# Substitutions in a minibinder against a Roseibium SRPBCC protein

The target was an SRPBCC domain-containing protein from Roseibium sp.

Target sequence: MTLEKSVSIAVTSNAVFNALTSPQEIVKHFPFEAVTSDCREDGEITFQGAVNGVPFTDYGRITRFEPGKAFAYRYWSTNHGTERRPENELEVRYEIVAGQDQTHLKVVQDRISSPDYFDMMNTAWDHLLGALKQNLESRS

Starting binder sequence: PKEIEEILKTLRAIKYILIELLKILNFFKKQNPNGSDDDKKEMDELIKDVEDFLAEVEETEEEVEKLQ

Backbone model:
């Protein structure tokens, strides 16, 4: 299953790209406590946090890293309830298009196998993108 | 034995969905600290309900595992 969402944000495409890729920015907009990233295609990216004191880790490999334009990774989470194998990985792809007065951001979450996970994330992405938009537009 | 395995698969699928839901709810609670007192109470009650359900699912999982 593939999930797709879009949002328009009244900031530059570089500001959107930085919010999605910089470890210090990611923790402001997404449910993670720490991020490490090679910040390059074929590099590693790791997202860490905890749920009620139980730590989790998302292990990722960056598949696209195009400043101001695109960012994508394949990943597996200790919270997915699967074995860590290539067939159990998910994918997140961001596409960023600069417009006249705003930036258009599209997110695709791909390789979802659970209908319940899809339904939860279909609602969650609406809220995550809304919060990202609000945070970036209110920076000043 | 086969029925027990299917029950465990279902319990574990529910468990991991609830864990991901809590991750997201805790994040949004943190992102909106200045909501009204009623909004904060509603969010806290939702999180508590999900935590209680998760605890029940984990407890049930342990009980079913003893039947193997």
């Amino acid at each position: 299953m593939t999930l797709e969402k879009s949002v328009s944000i009244a900031v530059t495409s570089n500001a959107v790209f930085n919010a999605l890729t910089s470890p210090q920015e990611i923790v402001k907009h997404f449910p993670f406590e720490a991020v490490t990233s090679d910040c390059r295609e074929d590099g590693e990216i790791t997202f860490q946090g905890a749920v009620n004191g139980v730590p989790f880790t998302d292990y990722g490999r960056i598949t696209r890293f195009e400043p101001g334009k695109a960012f994508a990774y394949r990943y597996w989470s200790t919270n997915h309830g699967t074995e860590r194998r290539p067939e159990n990985e998910l994918e997140v792809r961001y596409e960023i298009v600069a417009g006249q007065d705003q930036t258009h951001l599209k997110v695709v979450q791909d390789r979802i196998s659970s209908p319940d996970y899809f339904d939860m994330m279909n609602t969650a992405w609406d809220h995550l993108l809304g919060a990202l938009k609000q945070n970036l537009e209110s920076r000043s | 034995p086969k029925e027990i395995e299917e029950i465990l698969k279902t319990l574990r699928a529910i468990k991991y969905i609830l864990i991901e839901l809590l991750k997201i709810l805790n994040f949004f609670k943190k992102q909106n600290p200045n909501g009204s007192d009623d909004d904060k109470k509603e969010m806290d009650e939702l999180i508590k309900d999900v935590e209680d359900f998760l605890a029940e699912v984990e407890e049930t999982e342990e009980e079913v595992e003893k039947l193997q």

All structures and binding outcomes described here came from computation, not from experiment.

## F27M

F27M, in the binder's first helix, was predicted to be strongly deleterious. F27 had rested against target H29, F30, P31 and L128, whereas the methionine variant could not be placed reliably on the target. Methionine is hydrophobic but narrow and flexible, so the site probably needed the broad, rigid face of the ring.

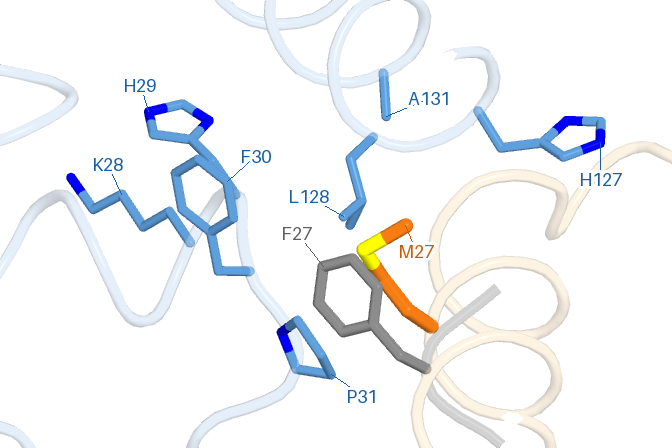
F27M is shown near target H29, F30, P31 and L128, with the old side chain gray, the new one orange and target residues blue. The close-ups each come from a single predicted structure, whose polar contacts are dashed; the text counts only contacts that most of the models share.

## K41G

Predicted binding was essentially unchanged by K41G, which was not kept. Neither lysine nor glycine at this position in the binder's second helix made lasting contact with the target.

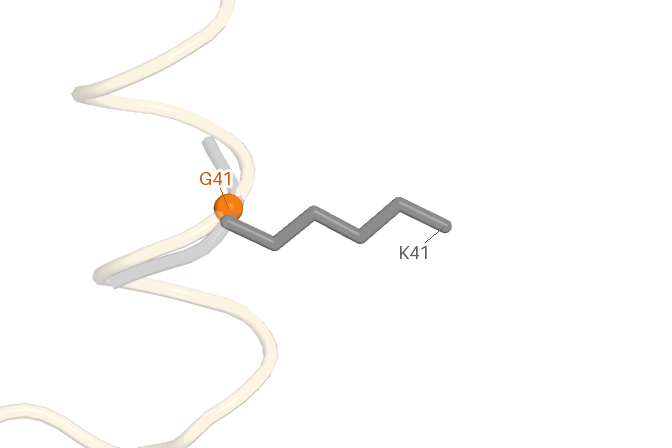
K41G is shown with no target residue close enough to draw.

## E20K/F27Y

E20K/F27Y sharply reduced predicted binding and left no dependable model of the complex. Binder E20 had lain against target N79, Y117 and M120. Lysine reversed its charge, while tyrosine added a hydroxyl to the ring beside target F30 and P31. Either change could have been responsible.

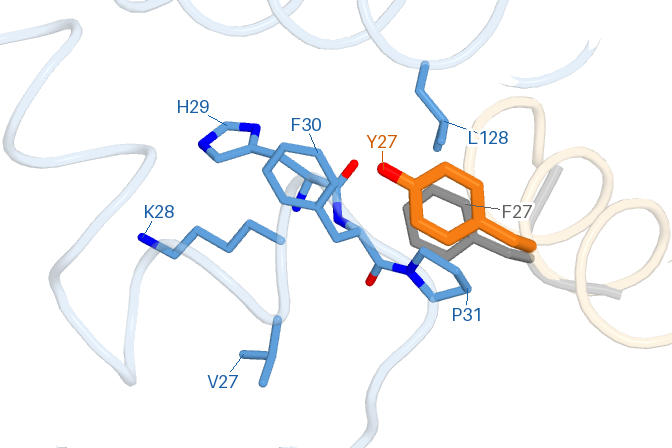
F27Y is shown near target H29, F30 and P31, with the variant laid onto the earlier design's pose.

## I17T

I17T was predicted to be beneficial and became the parent sequence. Like isoleucine, threonine touched target D116, Y117 and M120, but it also hydrogen-bonded to the backbone of Y117. The gain plausibly came from supplying a hydroxyl while keeping a compact, branched shape. Nearby, binder Y16 traded contact with target G81 for Y117, and binder I19 reached target N79.

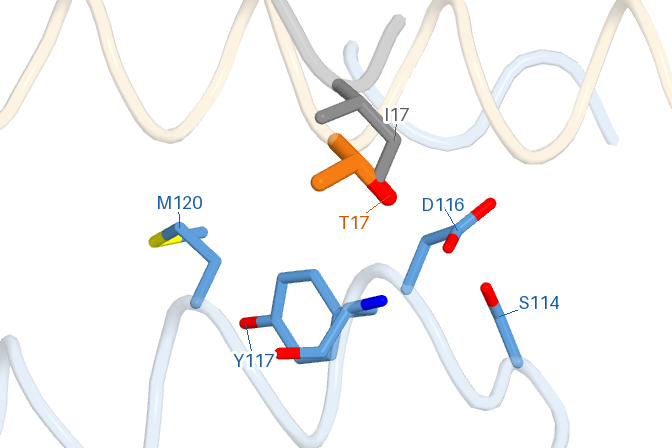
I17T is shown beside target D116, Y117 and M120.

## N26Q/F27L

With N26Q/F27L, predicted binding fell, and the parent sequence was retained. Binder N26 had only grazed target N52, and the longer glutamine formed a hydrogen bond to it. Leucine at 27 kept target F30 and P31 but lost K28 and H29. The reduced packing may have outweighed the new bond, although the substitutions were not tested separately.

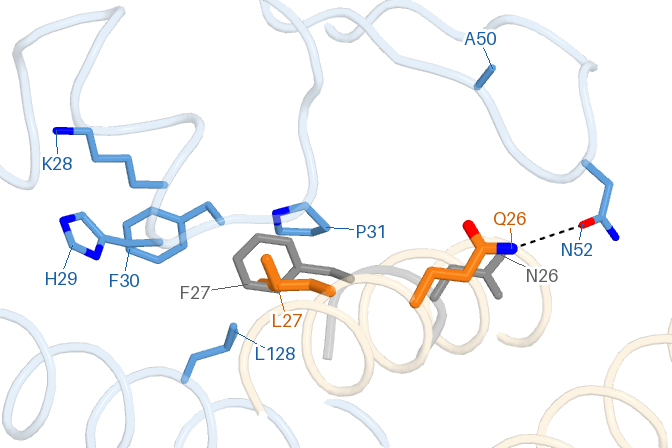
N26Q/F27L is shown with target K28, H29, F30, P31 and N52.

## L21F/F27L

L21F/F27L was also predicted to be deleterious. Phenylalanine at binder position 21 touched target M120, as leucine had, without finding a new partner. L27 held target H29, F30 and P31 but lost K28. This again hinted that leucine covered the loop less well than a ring, though L21F may have contributed.

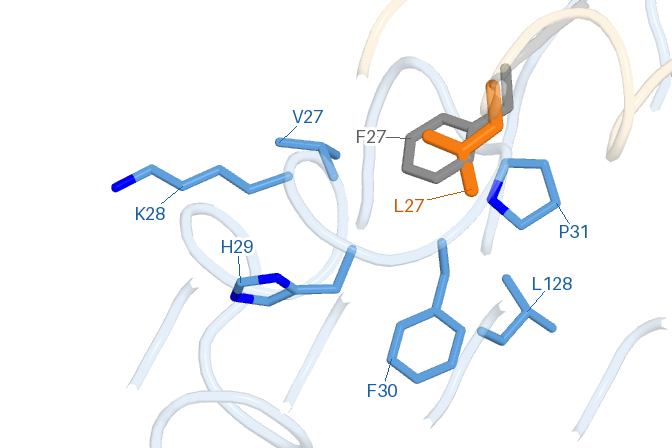
F27L is shown among target K28, H29, F30 and P31.

## I19Y

Predicted binding was reduced by I19Y. Binder I19 had packed against target V51 and N79, but tyrosine only skimmed them. The larger side chain thus made less contact, perhaps because a flat ring could not settle where the branched aliphatic group had fitted.

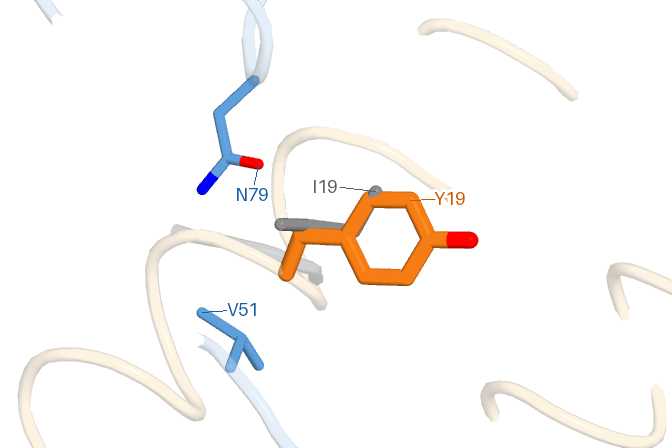
I19Y is shown beside target V51 and N79.

## Y16A/E20D

Y16A/E20D improved predicted binding and was carried forward as the parent sequence. Alanine at binder position 16 kept contact with target H80 and gave up Y117. Aspartate at 20 preserved glutamate's hydrogen bond to target N79 and added one to Y117. Elsewhere, binder K23 gained a salt bridge with target D58 and a hydrogen bond to N79, and binder F28 reached target A131.

Shortening both side chains may have let the helix seat better and complete a polar network around target N79. Neither substitution could be credited alone.

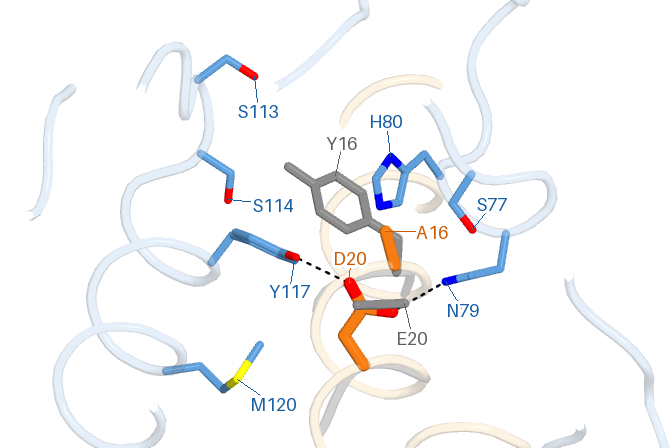
Y16A/E20D is shown with target N79, H80, Y117 and M120.

## D20T/F27L

The variant D20T/F27L had reduced predicted binding. Threonine at binder position 20 lay against target Y117 and M120 but lacked aspartate's hydrogen bonds to N79 and Y117. L27 again lost target K28, and binder F28 lost target A131. New packing of binder I24 on target M121 and binder E51 on target N52 apparently did not compensate.

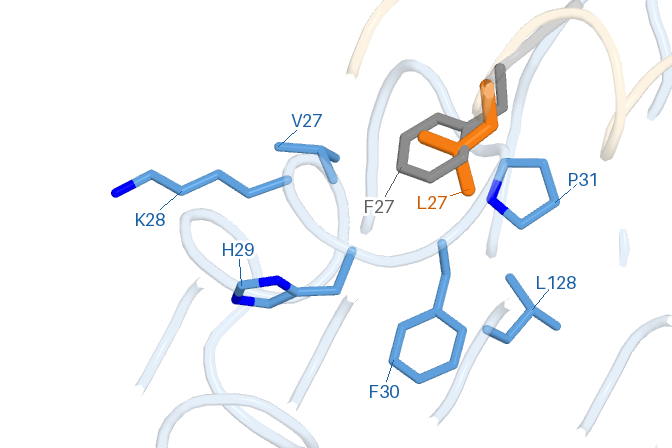
F27L is shown near target K28, H29, F30 and P31.

## D20G/F27R

D20G/F27R was predicted to be severely deleterious, and its position on the target was uncertain. Glycine removed the carboxylate that had bonded to target N79 and Y117, and it tends to loosen helices. Arginine put a charge where a nonpolar ring had met target F30 and P31. Both were plausible causes.

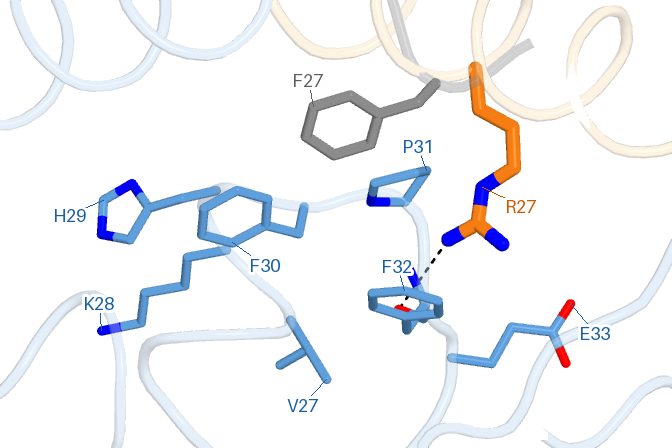
F27R is shown near target H29, F30, P31 and F32.

## K30R/E51N

K30R/E51N was predicted to be neutral and was not adopted. Binder position 30 had no persistent target partner with either basic residue. In the second helix, asparagine at 51 kept glutamate's hydrogen bond to target N52. Binder F27 picked up target L128 without evident benefit.

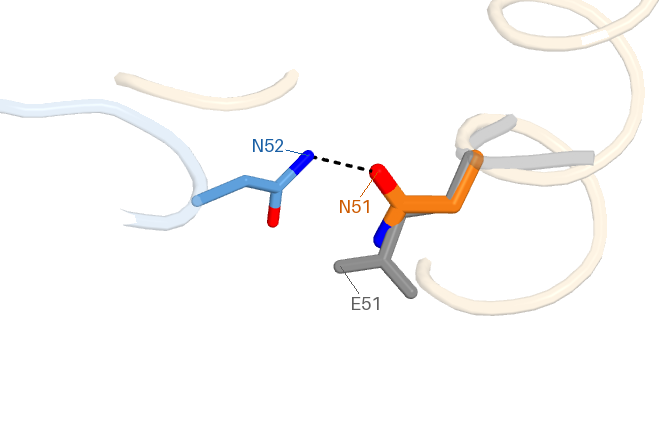
E51N is shown beside target N52.

## T17Y/Q31S

Predicted binding dropped steeply with T17Y/Q31S. Tyrosine at binder position 17 packed against target D116, Y117 and M120 but lost threonine's hydrogen bond to the Y117 backbone. Serine at 31, probably too short, lost glutamine's bond to the backbone of target K28. Binder F28 also lost target A131, while binder F27 gained target L128. Losing polar anchors at both ends of the interface could explain the drop, but their shares were unresolved.

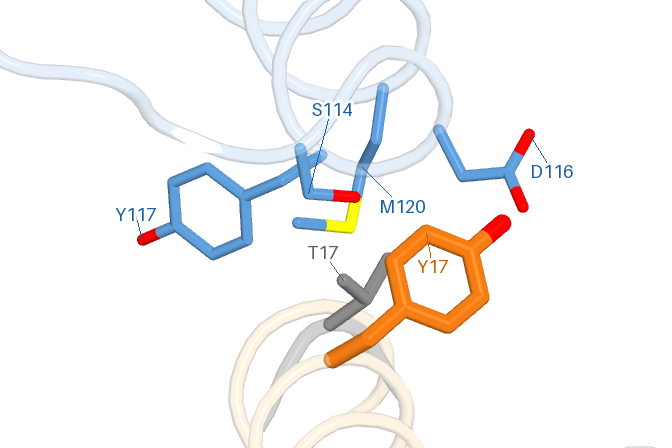
T17Y is shown beside target D116, Y117 and M120.

## M43I

M43I left predicted binding about the same, and the parent sequence stood. It exchanged hydrophobic residues in the binder's second helix, and neither engaged the target consistently.

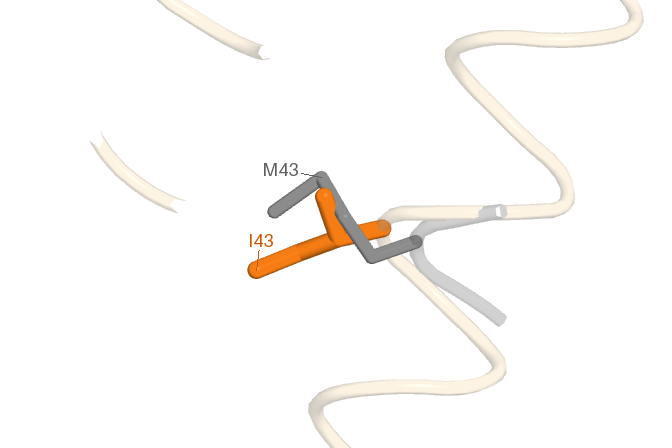
M43I is shown with no target residue near enough to draw.

## K23R

K23R was predicted to be deleterious despite conserving the charge. Arginine kept the salt bridge to target D58 and the packing on V51 and F56, but lost lysine's contact with P31 and hydrogen bond to N79. Lysine's compact amino group probably suited this junction better than a broad guanidinium group.

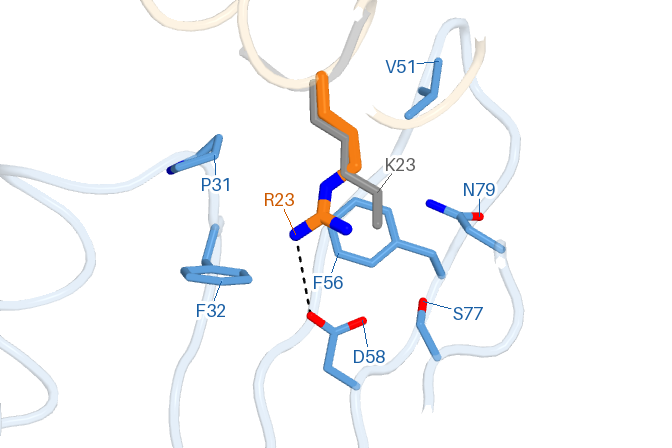
K23R is shown among target P31, V51, F56, D58 and N79.

## R12M/A13N

Predicted binding was little changed by R12M/A13N, which was not kept. Methionine at binder position 12 retained arginine's contact with target G81 and added T82. Asparagine at 13 packed against target S114, which alanine had scarcely reached. Extra contact at this edge seemed to count for little.

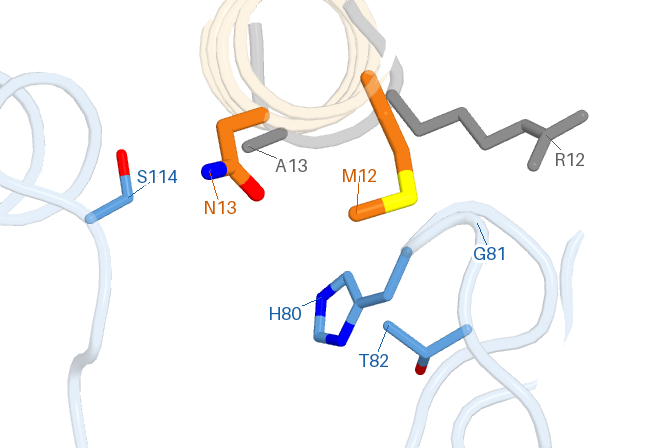
R12M/A13N is shown with target G81, T82 and S114.

## L21F/F28A

L21F/F28A lowered predicted binding. Binder F21 extended beyond target M120 to T123 and A124, but alanine at 28 kept only target H127, losing L128 and A131. Binder L18 gained target M120 and binder I24 gained target M121 and L128, while binder F27 lost target K28. Removing the ring at 28 was a plausible cause, although L21F was not isolated.

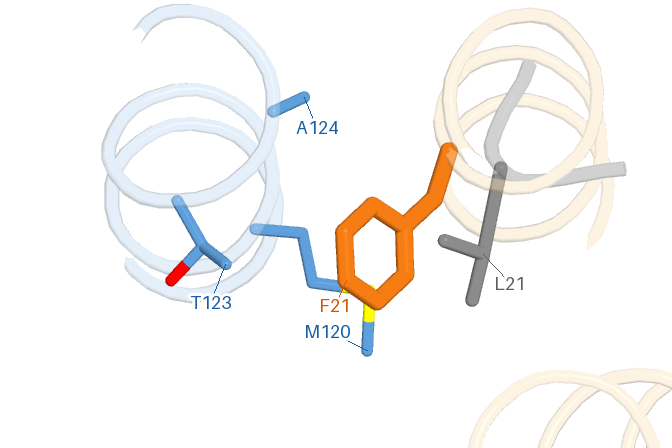
L21F is shown against target M120, T123 and A124.

## E51N

On its own, E51N was predicted to be neutral and was not retained. The hydrogen bond to target N52 persisted, suggesting that this contact did not require a negative charge.

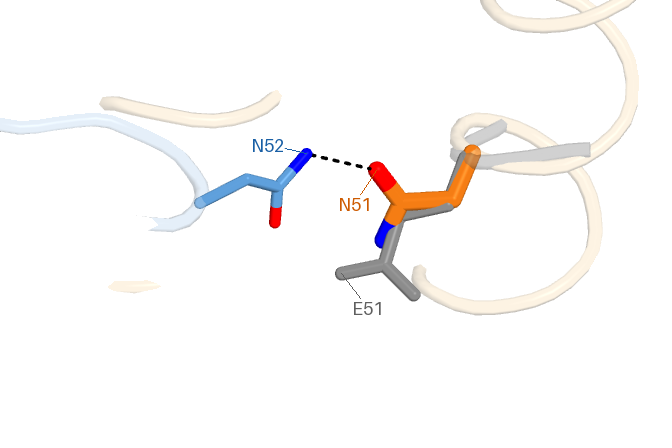
E51N is shown next to target N52.

## The final design

The best design carried Y16A/I17T/E20D. Its predicted binding was greatly improved over the start, and its interface was modelled with confidence.

Final binder sequence: PKEIEEILKTLRAIKATLIDLLKILNFFKKQNPNGSDDDKKEMDELIKDVEDFLAEVEETEEEVEKLQ

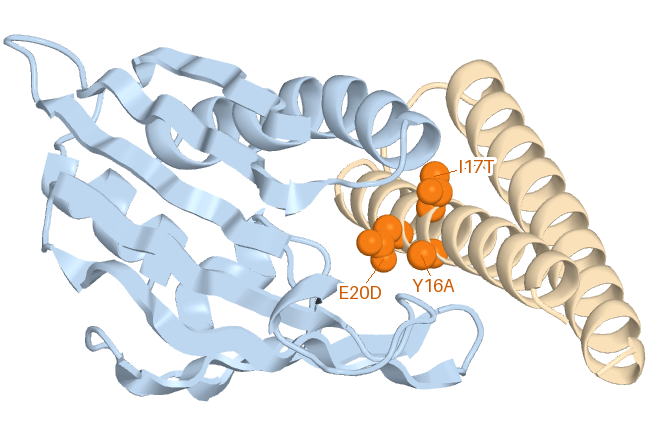
The final complex is shown with the target pale blue, the binder pale orange and the side chains that differ from the start as orange spheres.

## What the predictions favor

The binder's first helix carried most of the interface. The predictions favor phenylalanine at 27, against the target's K28–P31 stretch. Every variant replacing it fared worse, although only methionine was tested alone. They also favor isoleucine over tyrosine at 19, against target V51, and more tentatively a ring at 28, against target H127, L128 and A131. Binder L21, L22 and I24 supplied further hydrophobic packing.

Polar contacts appeared to depend on exact reach. The preferred residues were threonine at 17 for the target Y117 backbone, aspartate at 20 for target N79 and Y117 (together with alanine at 16), and lysine at 23 for target D58 and N79. Binder Q31, bonded to the target K28 backbone, also seemed worth keeping.

Binder positions 12, 13, 30, 41, 43 and 51 tolerated the substitutions tried. The predictions argue against replacing F27, putting arginine at 23 or tyrosine at 19, and giving up the hydrogen bonds at 17, 20 and 31.